# An antibody Fv against a CENP-V/GFA domain protein

The starting design is an antibody Fv set against several strands and loops of its target, a CENP-V/GFA domain-containing protein from Hyphomicrobiales.

Target sequence: MPADHTASCSCGSLRLSFRGEPLRVYACACLECQRATGSAFAYRARFRRDAVTEDQGERRRFRRITENGHWMDNIFCPTCGSLVYMEAEVIPEQLVVSVGCFGEPKFAAPATLFWAKRKHDWYGLHEAIRLVD

Starting design: VH: QVQLVQSGAEVKKPGASVKVSCKASGYTIYTYPTNWMRQAPGQGLEWMGWIYLMFEVTTYADKFQGRVTFTLDTSISTAYMELSRLRSDDTAVYYCARDGTIDGRKVRVFAIWGQGTLVTVSS VL: DVVMTQSPLSLPVTLGQPASISCRSSQSLYDRGRGIALHWYLQKPGQSPQLLIYLASNRASGVPDRFSGSGSGTDFTLKISRVEAEDVGVYYCMQSISVRYTFGQGTKLEIK

In silico complex, binder last:
């Protein structure tokens, strides 16, 4: 079978499945990404909207305006609060998925960490990962 | 201070290509879209498109699709616009501009412009 | 694309008198969460465009208070209460409701 990836919230009610591999995998250490995830960085995979094979569950949307004035929507489970995916104004044909929601510890590593100046000092990354300040 | 400085004027023959540079200082170039506009002599401003490297997205106005390419070199903080198969009606001043926040307000607007690059296409 | 229509295209004005420039869009420019996505630029002779008004009514830093913007929906106005010699140039409105930006045709302001 083709490799499908299923992202779900903690309680399981919000679920999306994607056919094939992500277009891009990256991380972002900007302070807003840290805030929005409650973590040291956001770990994200972008998929084409038309790659979705399953889409179910109640969800809530929080629109934020990024530093450069573009909107992004954080889409989360109203029951358990998991931020499962995002939509961005500048890439309307793509979804940005929280990789942690796949539950796959061998999911593709990020190629790039954006806003590396804002990463916490206590962690390092594999040397193959490009740091971009 | 935030600044965009463009390459110098160019004279080209029909059928050639031109590559205009736009060097950014005072900010991290990949975190904002860089827009390109042009203005033919005596005419109004025309939006050509933008490049936003953080999202790996490039958008071209329909009129220029297939003839224009935007690139960005983060190591030297420089955006490029290349226009191919030049015609005499491509004679214009070309501008780059930063898209985004002004005075701490998150607005999609061009507050910072390059000085412009005159490209003349003549036989 | 969103069509932006300016009027007048040529505006001769007596020094010290008021001036008014109109801009109309083919669709509403209200953007929930960001405001009214309509901006005004001035291009003085021989210069790059410079931002005058953003979000329909906010003056950019350093812009004299004789400039004001207003409007909502699809109809917008830039006013200059007392035209000075330094105000000569071409005024453009621009919409940013779409990721595909468009400008009005421009209004050339000249001193009579």
């Amino acid at each position: 079978m083709p490799a499908d990836h299923t992202a779900s919230c903690s309680c399981g009610s919000l679920r999306l499945s994607f056919r094939g591999e992500p277009l891009r995998v990256y991380a972002c250490a900007c302070l807003e990404c840290q805030r929005a995830t409650g973590s040291a960085f956001a770990y994200r995979a972008r998929f084409r909207r038309d790659a979705v094979t399953e889409d179910q569950g109640e969800r809530r949307r929080f629109r934020r305006i990024t530093e450069n004035g573009h909107w992004m929507d954080n889409i989360f489970c109203p029951t358990c609060g998991s931020l499962v995916y995002m939509e961005a104004e500048v890439i309307p044909e793509q979804l940005v998925v929280s990789v942690g929601c796949f539950g796959e510890p061998k999911f593709a590593a990020p190629a790039t960490l954006f806003w590396a100046k804002r990463k916490h000092d206590w962690y390092g990354l594999h040397e193959a990962i490009r740091l971009v300040d | 201070q935030v600044q965009l400085v463009q390459s110098g004027a160019e004279v080209k023959k029909p059928g050639a290509s031109v590559k205009v540079s736009c060097k950014a200082s005072g900010y991290t170039i990949y975190t904002y879209p860089t827009n390109w506009m042009r203005q033919a002599p005596g005419q109004g401003l025309e939006w050509m498109g933008w490049i936003y490297l953080m999202f790996e997205v490039t958008t071209y106005a329909d009129k220029f699709q297939g003839r224009v390419t935007f690139t960005l070199d983060t190591s030297i903080s420089t955006a490029y616009m290349e226009l191919s198969r030049l015609r005499s009606d491509d004679t214009a001043v070309y501008y780059c501009a930063r898209d985004g926040t002004i005075d701490g307000r998150k607005v999609r607007v061009f507050a910072i412009w390059g000085q412009g690059t005159l490209v003349t296409v003549s036989s | 694309d969103v069509v932006m229509t300016q009027s007048p295209l040529s505006l001769p004005v007596t020094l010290g008198q008021p001036a008014s420039i109109s801009c109309r869009s083919s669709q509403s420019l209200y953007d929930r969460g960001r405001g009214i996505a309509l901006h005004w630029y001035l291009q003085k002779p021989g210069q790059s465009p410079q931002l005058l008004i953003y979000l329909a009514s906010n003056r950019a830093s350093g812009v004299p208070d004789r400039f004001s913007g207003s409007g909502s929906g699809t109809d917008f106005t830039l006013k200059i209460s007392r035209v000075e010699a330094e105000d000569v140039g071409v005024y453009y409105c621009m919409q940013s409701i779409s990721v595909r930006y468009t400008f009005g045709q421009g209004t050339k302001l000249e001193i009579k």

Binder residues carry H: (heavy chain) or L: (light chain), and target residues have no prefix. Numbering is sequential along each chain, without an antibody scheme.

CDR-H1 lies along a hydrophobic patch formed by F114, W115 and V132. CDR-H2 covers another, made of M72, V90 and I91, and pairs with R24 and R46. CDR-H3 follows the stretch from I65 to H70 and shares E89 with the light chain.

All structures and binding outcomes here are computer predictions, not measurements. Each step edits the reference, the best design so far, and is compared with it.

## The hydrophobic patches

What does H:F55S do to a residue whose ring rests on M72, V90 and I91 and whose backbone hydrogen-bonds to R46? The variant ranks lower and is dropped. It has no reliable modelled pose, but serine probably leaves the hydrophobic patch uncovered.

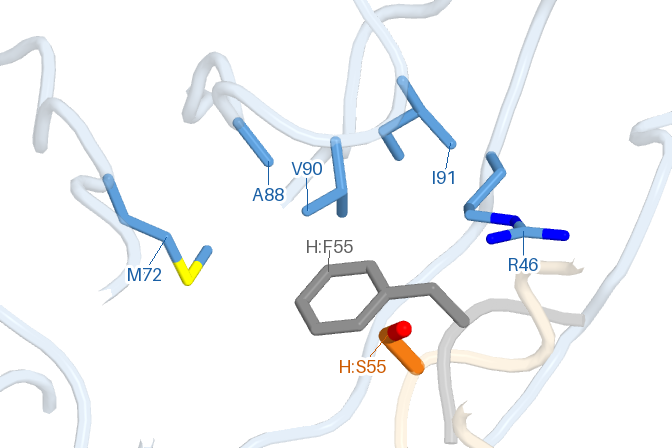
H:F55S near R46, M72, V90 and I91, with the old side chain gray, the new one orange and target residues blue. Each close-up shows one of several predicted models, with close polar atoms joined by dashes; the description keeps to bonds found in a majority of the models.

How about H:Y32H with H:V57L, where the tyrosine touches N68 and the valine I91? The pair underperforms in silico and is set aside. Its placement is too uncertain to explain the loss, and neither edit can be singled out.

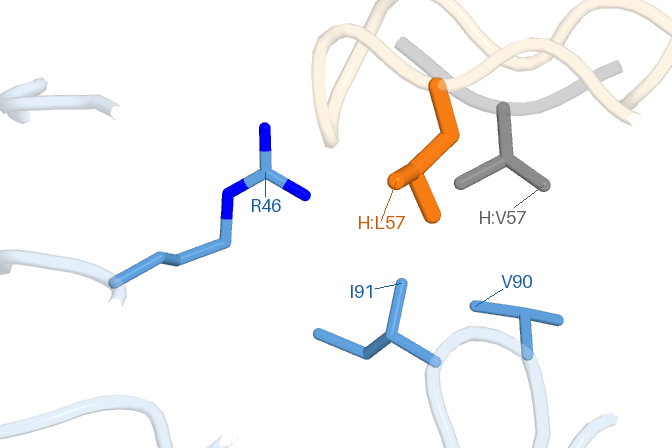
H:V57L beside R46, V90 and I91.

What follows from H:M54L, H:R108L and L:V99R, given that the methionine touches W115, the arginine meets G69 and H70 and salt-bridges E89, and the valine touches E89? The design ranks about level, so the reference stays. H:L54 now meets F114, H:L108 keeps only G69, and L:R99 lies against V90. The bridge from position H:108 may be dispensable, unless the other edits compensate.

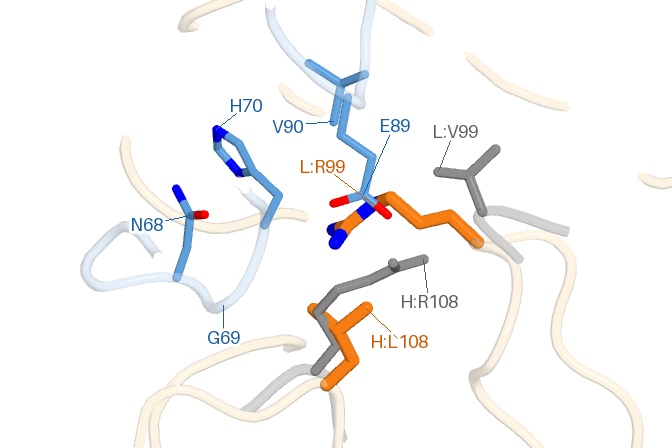
H:R108L and L:V99R with G69, H70, E89 and V90.

## Around the E67–N68 loop

H:P33 sits against N68 and H70, while H:K106 lies along I65 and E67 and hydrogen-bonds to the I65 backbone. What do H:P33M and H:K106T change? The prediction hardly moves, and neither is kept. Methionine only grazes V90, while threonine spans I65, T66 and E67 without the hydrogen bond, suggesting some tolerance here.

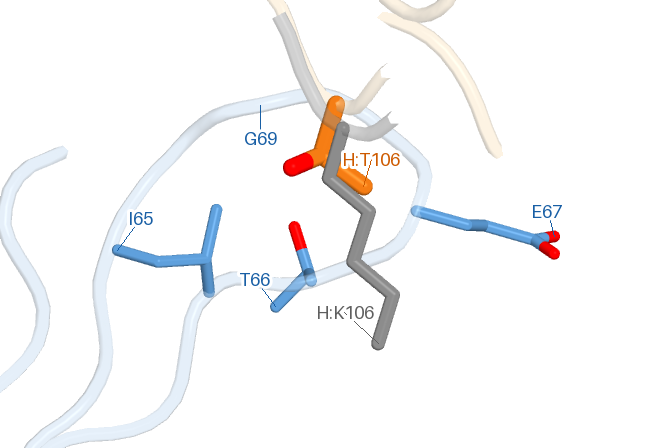
H:K106T alongside I65, T66 and E67.

What of H:T31I with H:D99E, where the threonine touches W115 and bonds to N68 through its backbone, and the aspartate scarcely reaches N68 and H70? The pair performs much like the reference in silico and is not adopted. Isoleucine repeats threonine's contacts, and the longer glutamate hydrogen-bonds to H70. Losses nearby, including the contact of H:M54 with W115, may offset that gain.

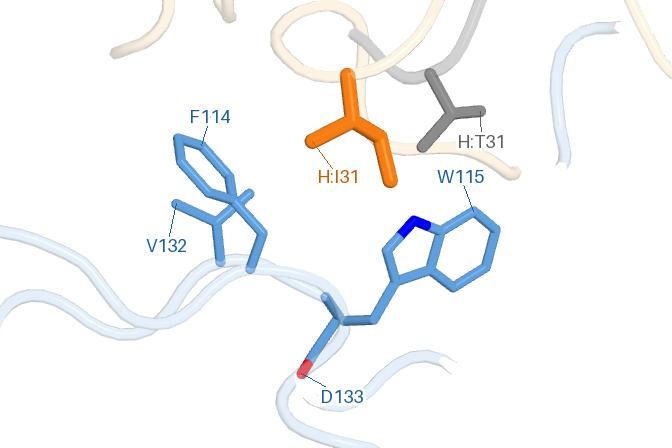
H:T31I near F114, W115 and V132.

H:T101 hydrogen-bonds to the E67 backbone, so how does H:T101R fare? It ranks about the same, leaving the starting design as the reference. Arginine keeps that bond and adds a salt bridge with E67, but H:K106 loses its bond to I65. The changes may cancel.

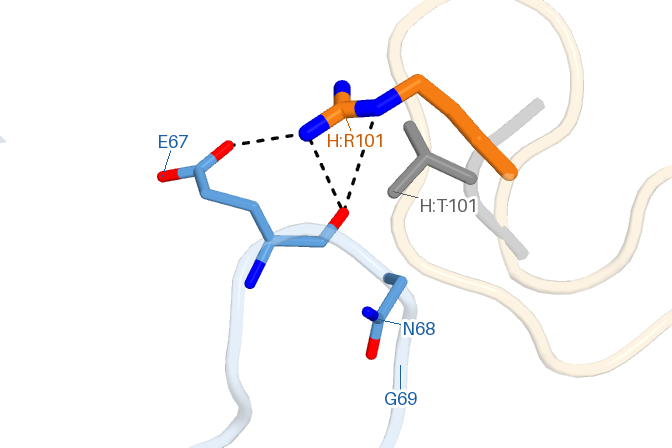
H:T101R with E67, N68 and G69.

## The surfaces under CDR-H1 and CDR-H2

What happens with H:T31L alone, again replacing the threonine on W115? It comes out ahead in the prediction and becomes the reference. Leucine keeps the backbone bond to N68 and reaches F114 and V132 as well as W115, although H:Y30 loses its bonds to the V132 and D133 backbones. Leucine branches farther from the backbone than threonine or isoleucine, which probably lets it cover more of the patch.

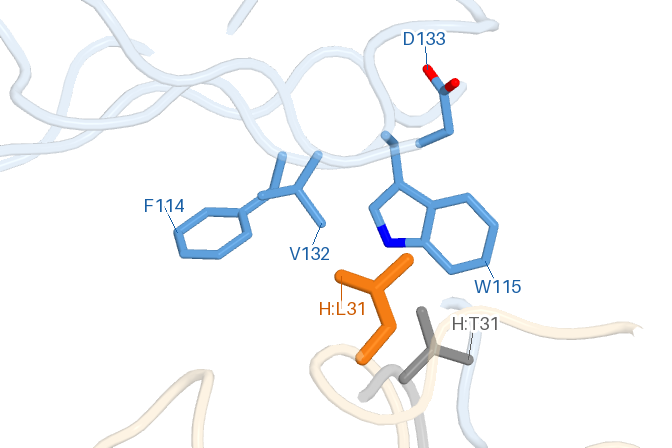
H:T31L with F114, W115, V132 and D133.

H:V57 now only brushes V90 and I91. What does H:V57W bring? The design ranks far lower and is discarded. No dependable pose emerges, so crowding by the large ring is only a guess, though it fits the earlier loss involving leucine here.

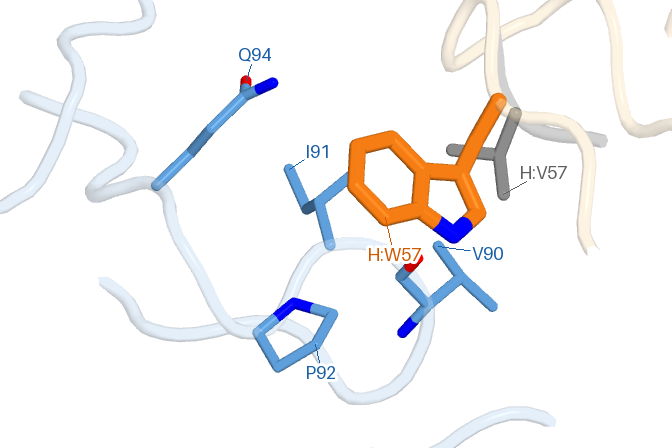
H:V57W near V90, I91, P92 and Q94.

How does H:Y30T fare, replacing a ring that leans on F114 and V132? It outperforms the reference in silico and is carried forward. Threonine keeps just V132, so the contacts do not explain the gain. A smaller neighbour may let H:L31 settle more easily.

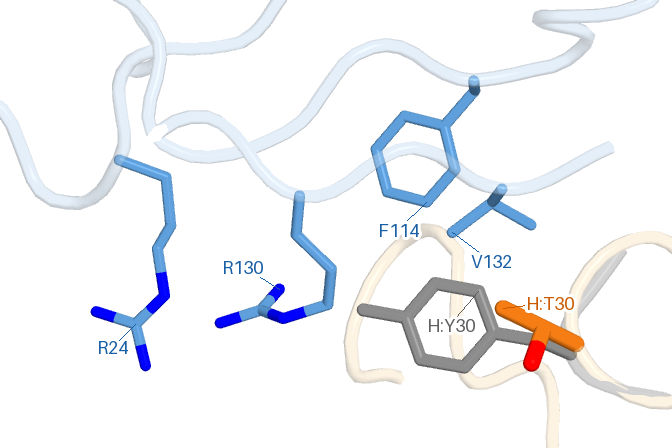
H:Y30T near R24, F114, R130 and V132.

H:E56 forms salt bridges with R24 and R46. What is the effect of H:E56M? The edit comes out behind in the prediction, and glutamate stays. Methionine still touches R24 but cannot balance the arginines' positive charge, the likely cause.

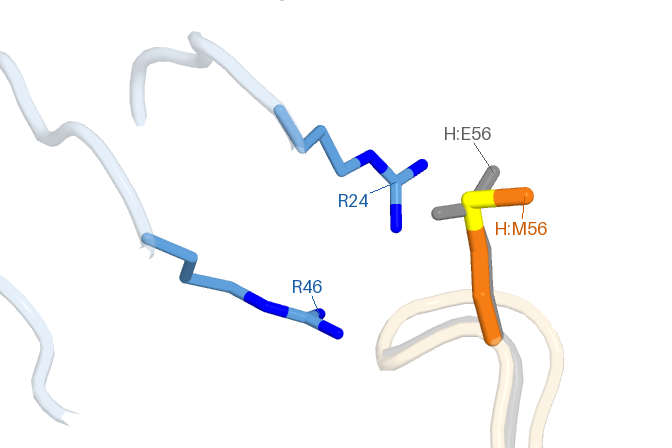
H:E56M with R24 and R46.

## From R63 to H70, with E89 and V90

What about H:R108K with L:S98G? The arginine touches G69, hydrogen-bonds to H70 and bridges to E89, while the serine has no lasting target contact. The pair ranks higher, and both edits join the reference. Lysine retains the packing and the bridge without the H70 bond, glycine skims E89, and L:R34 gains contact with W71. A slimmer cation or a more flexible light-chain loop could be responsible.

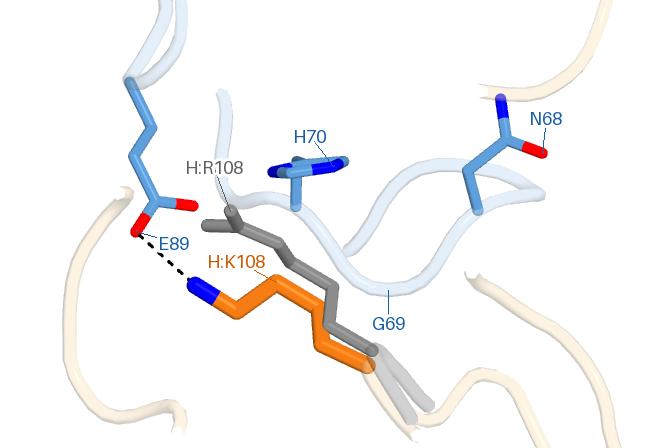
H:R108K beside G69, H70 and E89.

With the proline against N68 and the glycine just within reach of I65, what do H:P33I and L:G33D do? Together they come out ahead in the prediction and are kept. H:I33 touches N68 and H70 and makes a backbone hydrogen bond to N68, plausibly using the amide hydrogen that proline lacks. L:D33 settles against the oppositely charged R63. Either edit could help, but the earlier methionine suggests that simply removing proline is not enough.

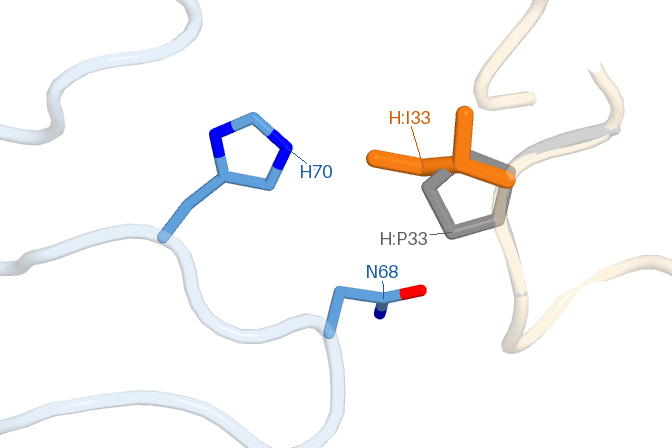
H:P33I with N68 and H70.

H:Y52 hydrogen-bonds to N68 and rests on V90. Where does H:Y52D land? It falls far behind in the prediction and is rejected. Aspartate loses the bond and hardly reaches V90. It is probably too short to link the two loops, and its charge is costly to bury.

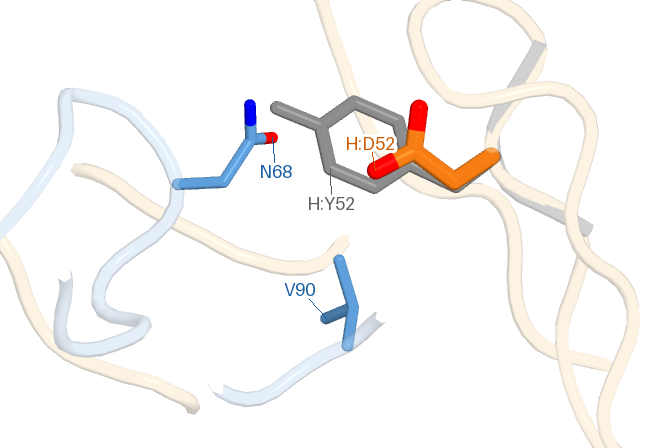
H:Y52D with N68 and V90.

## Across the heavy-chain footprint

What comes of H:M54E with H:T101N, where the methionine now lies on F114 and the threonine bonds to the E67 backbone? The pair underperforms in silico, so the reference holds. Glutamate stays on F114, putting a charge against a nonpolar ring, while asparagine loses the E67 bonds. H:I33 also loses its bond to N68. Either edit might account for the drop.

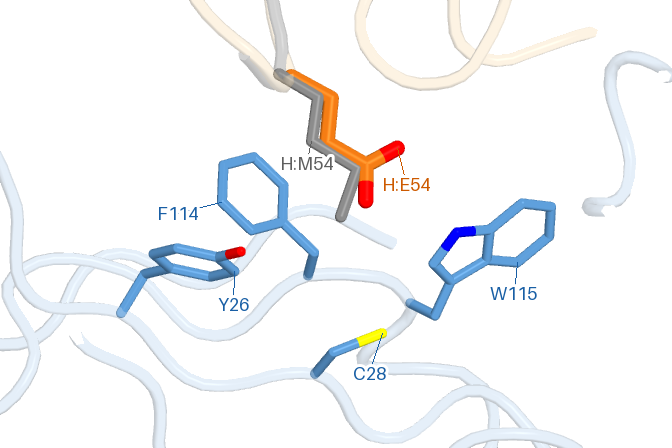
H:M54E near Y26, C28, F114 and W115.

How do H:F55W, H:V107G and L:D33R work together? The phenylalanine touches R46, V90 and I91, the valine grazes N68 and G69, and the aspartate meets R63. The design ranks far lower, and none of the edits is kept. Tryptophan adds Y26, M72 and V96, glycine remains marginal, and arginine spreads over F62, R63 and I65, yet H:I33 lets go of N68. The bigger ring may displace the binder, or the arginine may repel R63. Touching more of the target does not guarantee stronger predicted binding.

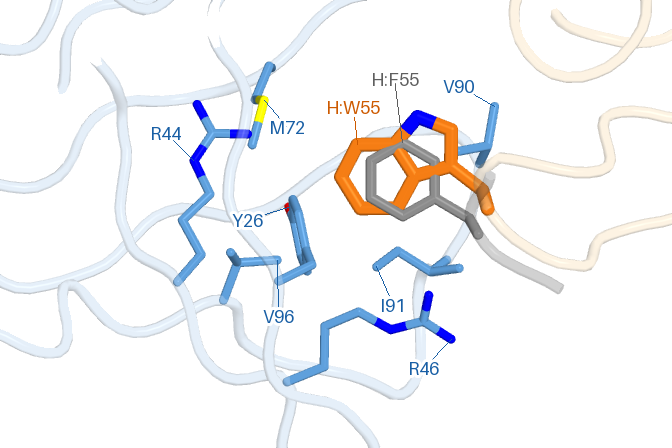
H:F55W among Y26, R46, M72, V90, I91 and V96.

What do H:T28S, H:Y32R and H:D99Q yield, with the threonine on D133, the tyrosine on W115 and the aspartate at the fringe of N68 and H70? The trio outperforms the reference in silico and is adopted. Serine makes little contact, arginine salt-bridges E67 and bonds to its backbone, and glutamine hydrogen-bonds to H70 and the N68 backbone. H:T101 gives up its E67 bonds. The rebuilt polar network is a plausible cause, though no edit is isolated.

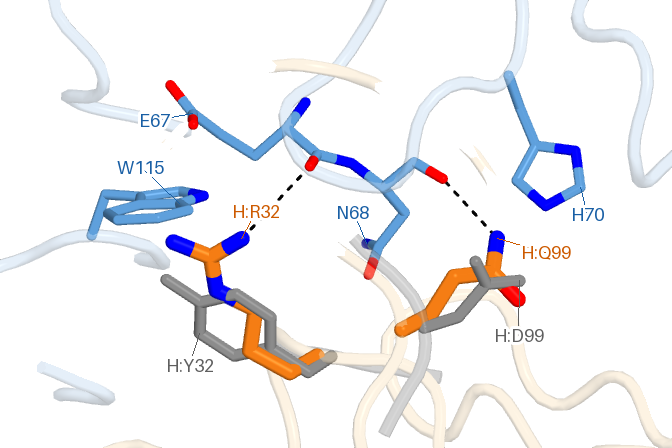
H:Y32R and H:D99Q with E67, N68, H70 and W115.

## The whole interface

That step gives the best design, which ranks far higher than the start. It carries H:T28S, H:Y30T, H:T31L, H:Y32R, H:P33I, H:D99Q, H:R108K, L:G33D and L:S98G.

Final design: VH: QVQLVQSGAEVKKPGASVKVSCKASGYSITLRITNWMRQAPGQGLEWMGWIYLMFEVTTYADKFQGRVTFTLDTSISTAYMELSRLRSDDTAVYYCARQGTIDGRKVKVFAIWGQGTLVTVSS VL: DVVMTQSPLSLPVTLGQPASISCRSSQSLYDRDRGIALHWYLQKPGQSPQLLIYLASNRASGVPDRFSGSGSGTDFTLKISRVEAEDVGVYYCMQSIGVRYTFGQGTKLEIK

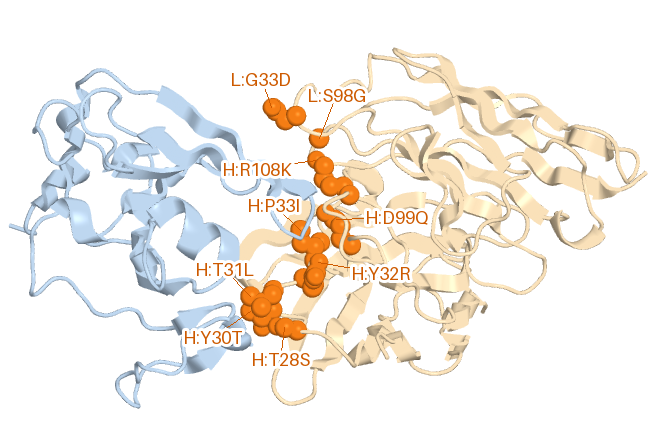
The final complex, with the target pale blue, the binder pale orange and side chains that differ from the start as orange spheres.

Single edits give the clearest guidance. On the patch of F114, W115 and V132, the predictions favor leucine at H:31 beside a small threonine at H:30. In CDR-H2 they favor tyrosine at H:52 linking N68 and V90, phenylalanine at H:55 over M72, V90 and I91, and an acid at H:56 facing R24 and R46.

Grouped edits point more tentatively to arginine at H:32 for E67, isoleucine at H:33 and glutamine at H:99 for N68 and H70, lysine at H:108 for E89, and aspartate at L:33 for R63.

The predictions argue against short polar replacements for the rings at H:52 and H:55, bulk at H:57, and loss of the charge at H:56. With less certainty, they also disfavor an acid at H:54, tryptophan at H:55 and a positive charge at L:33.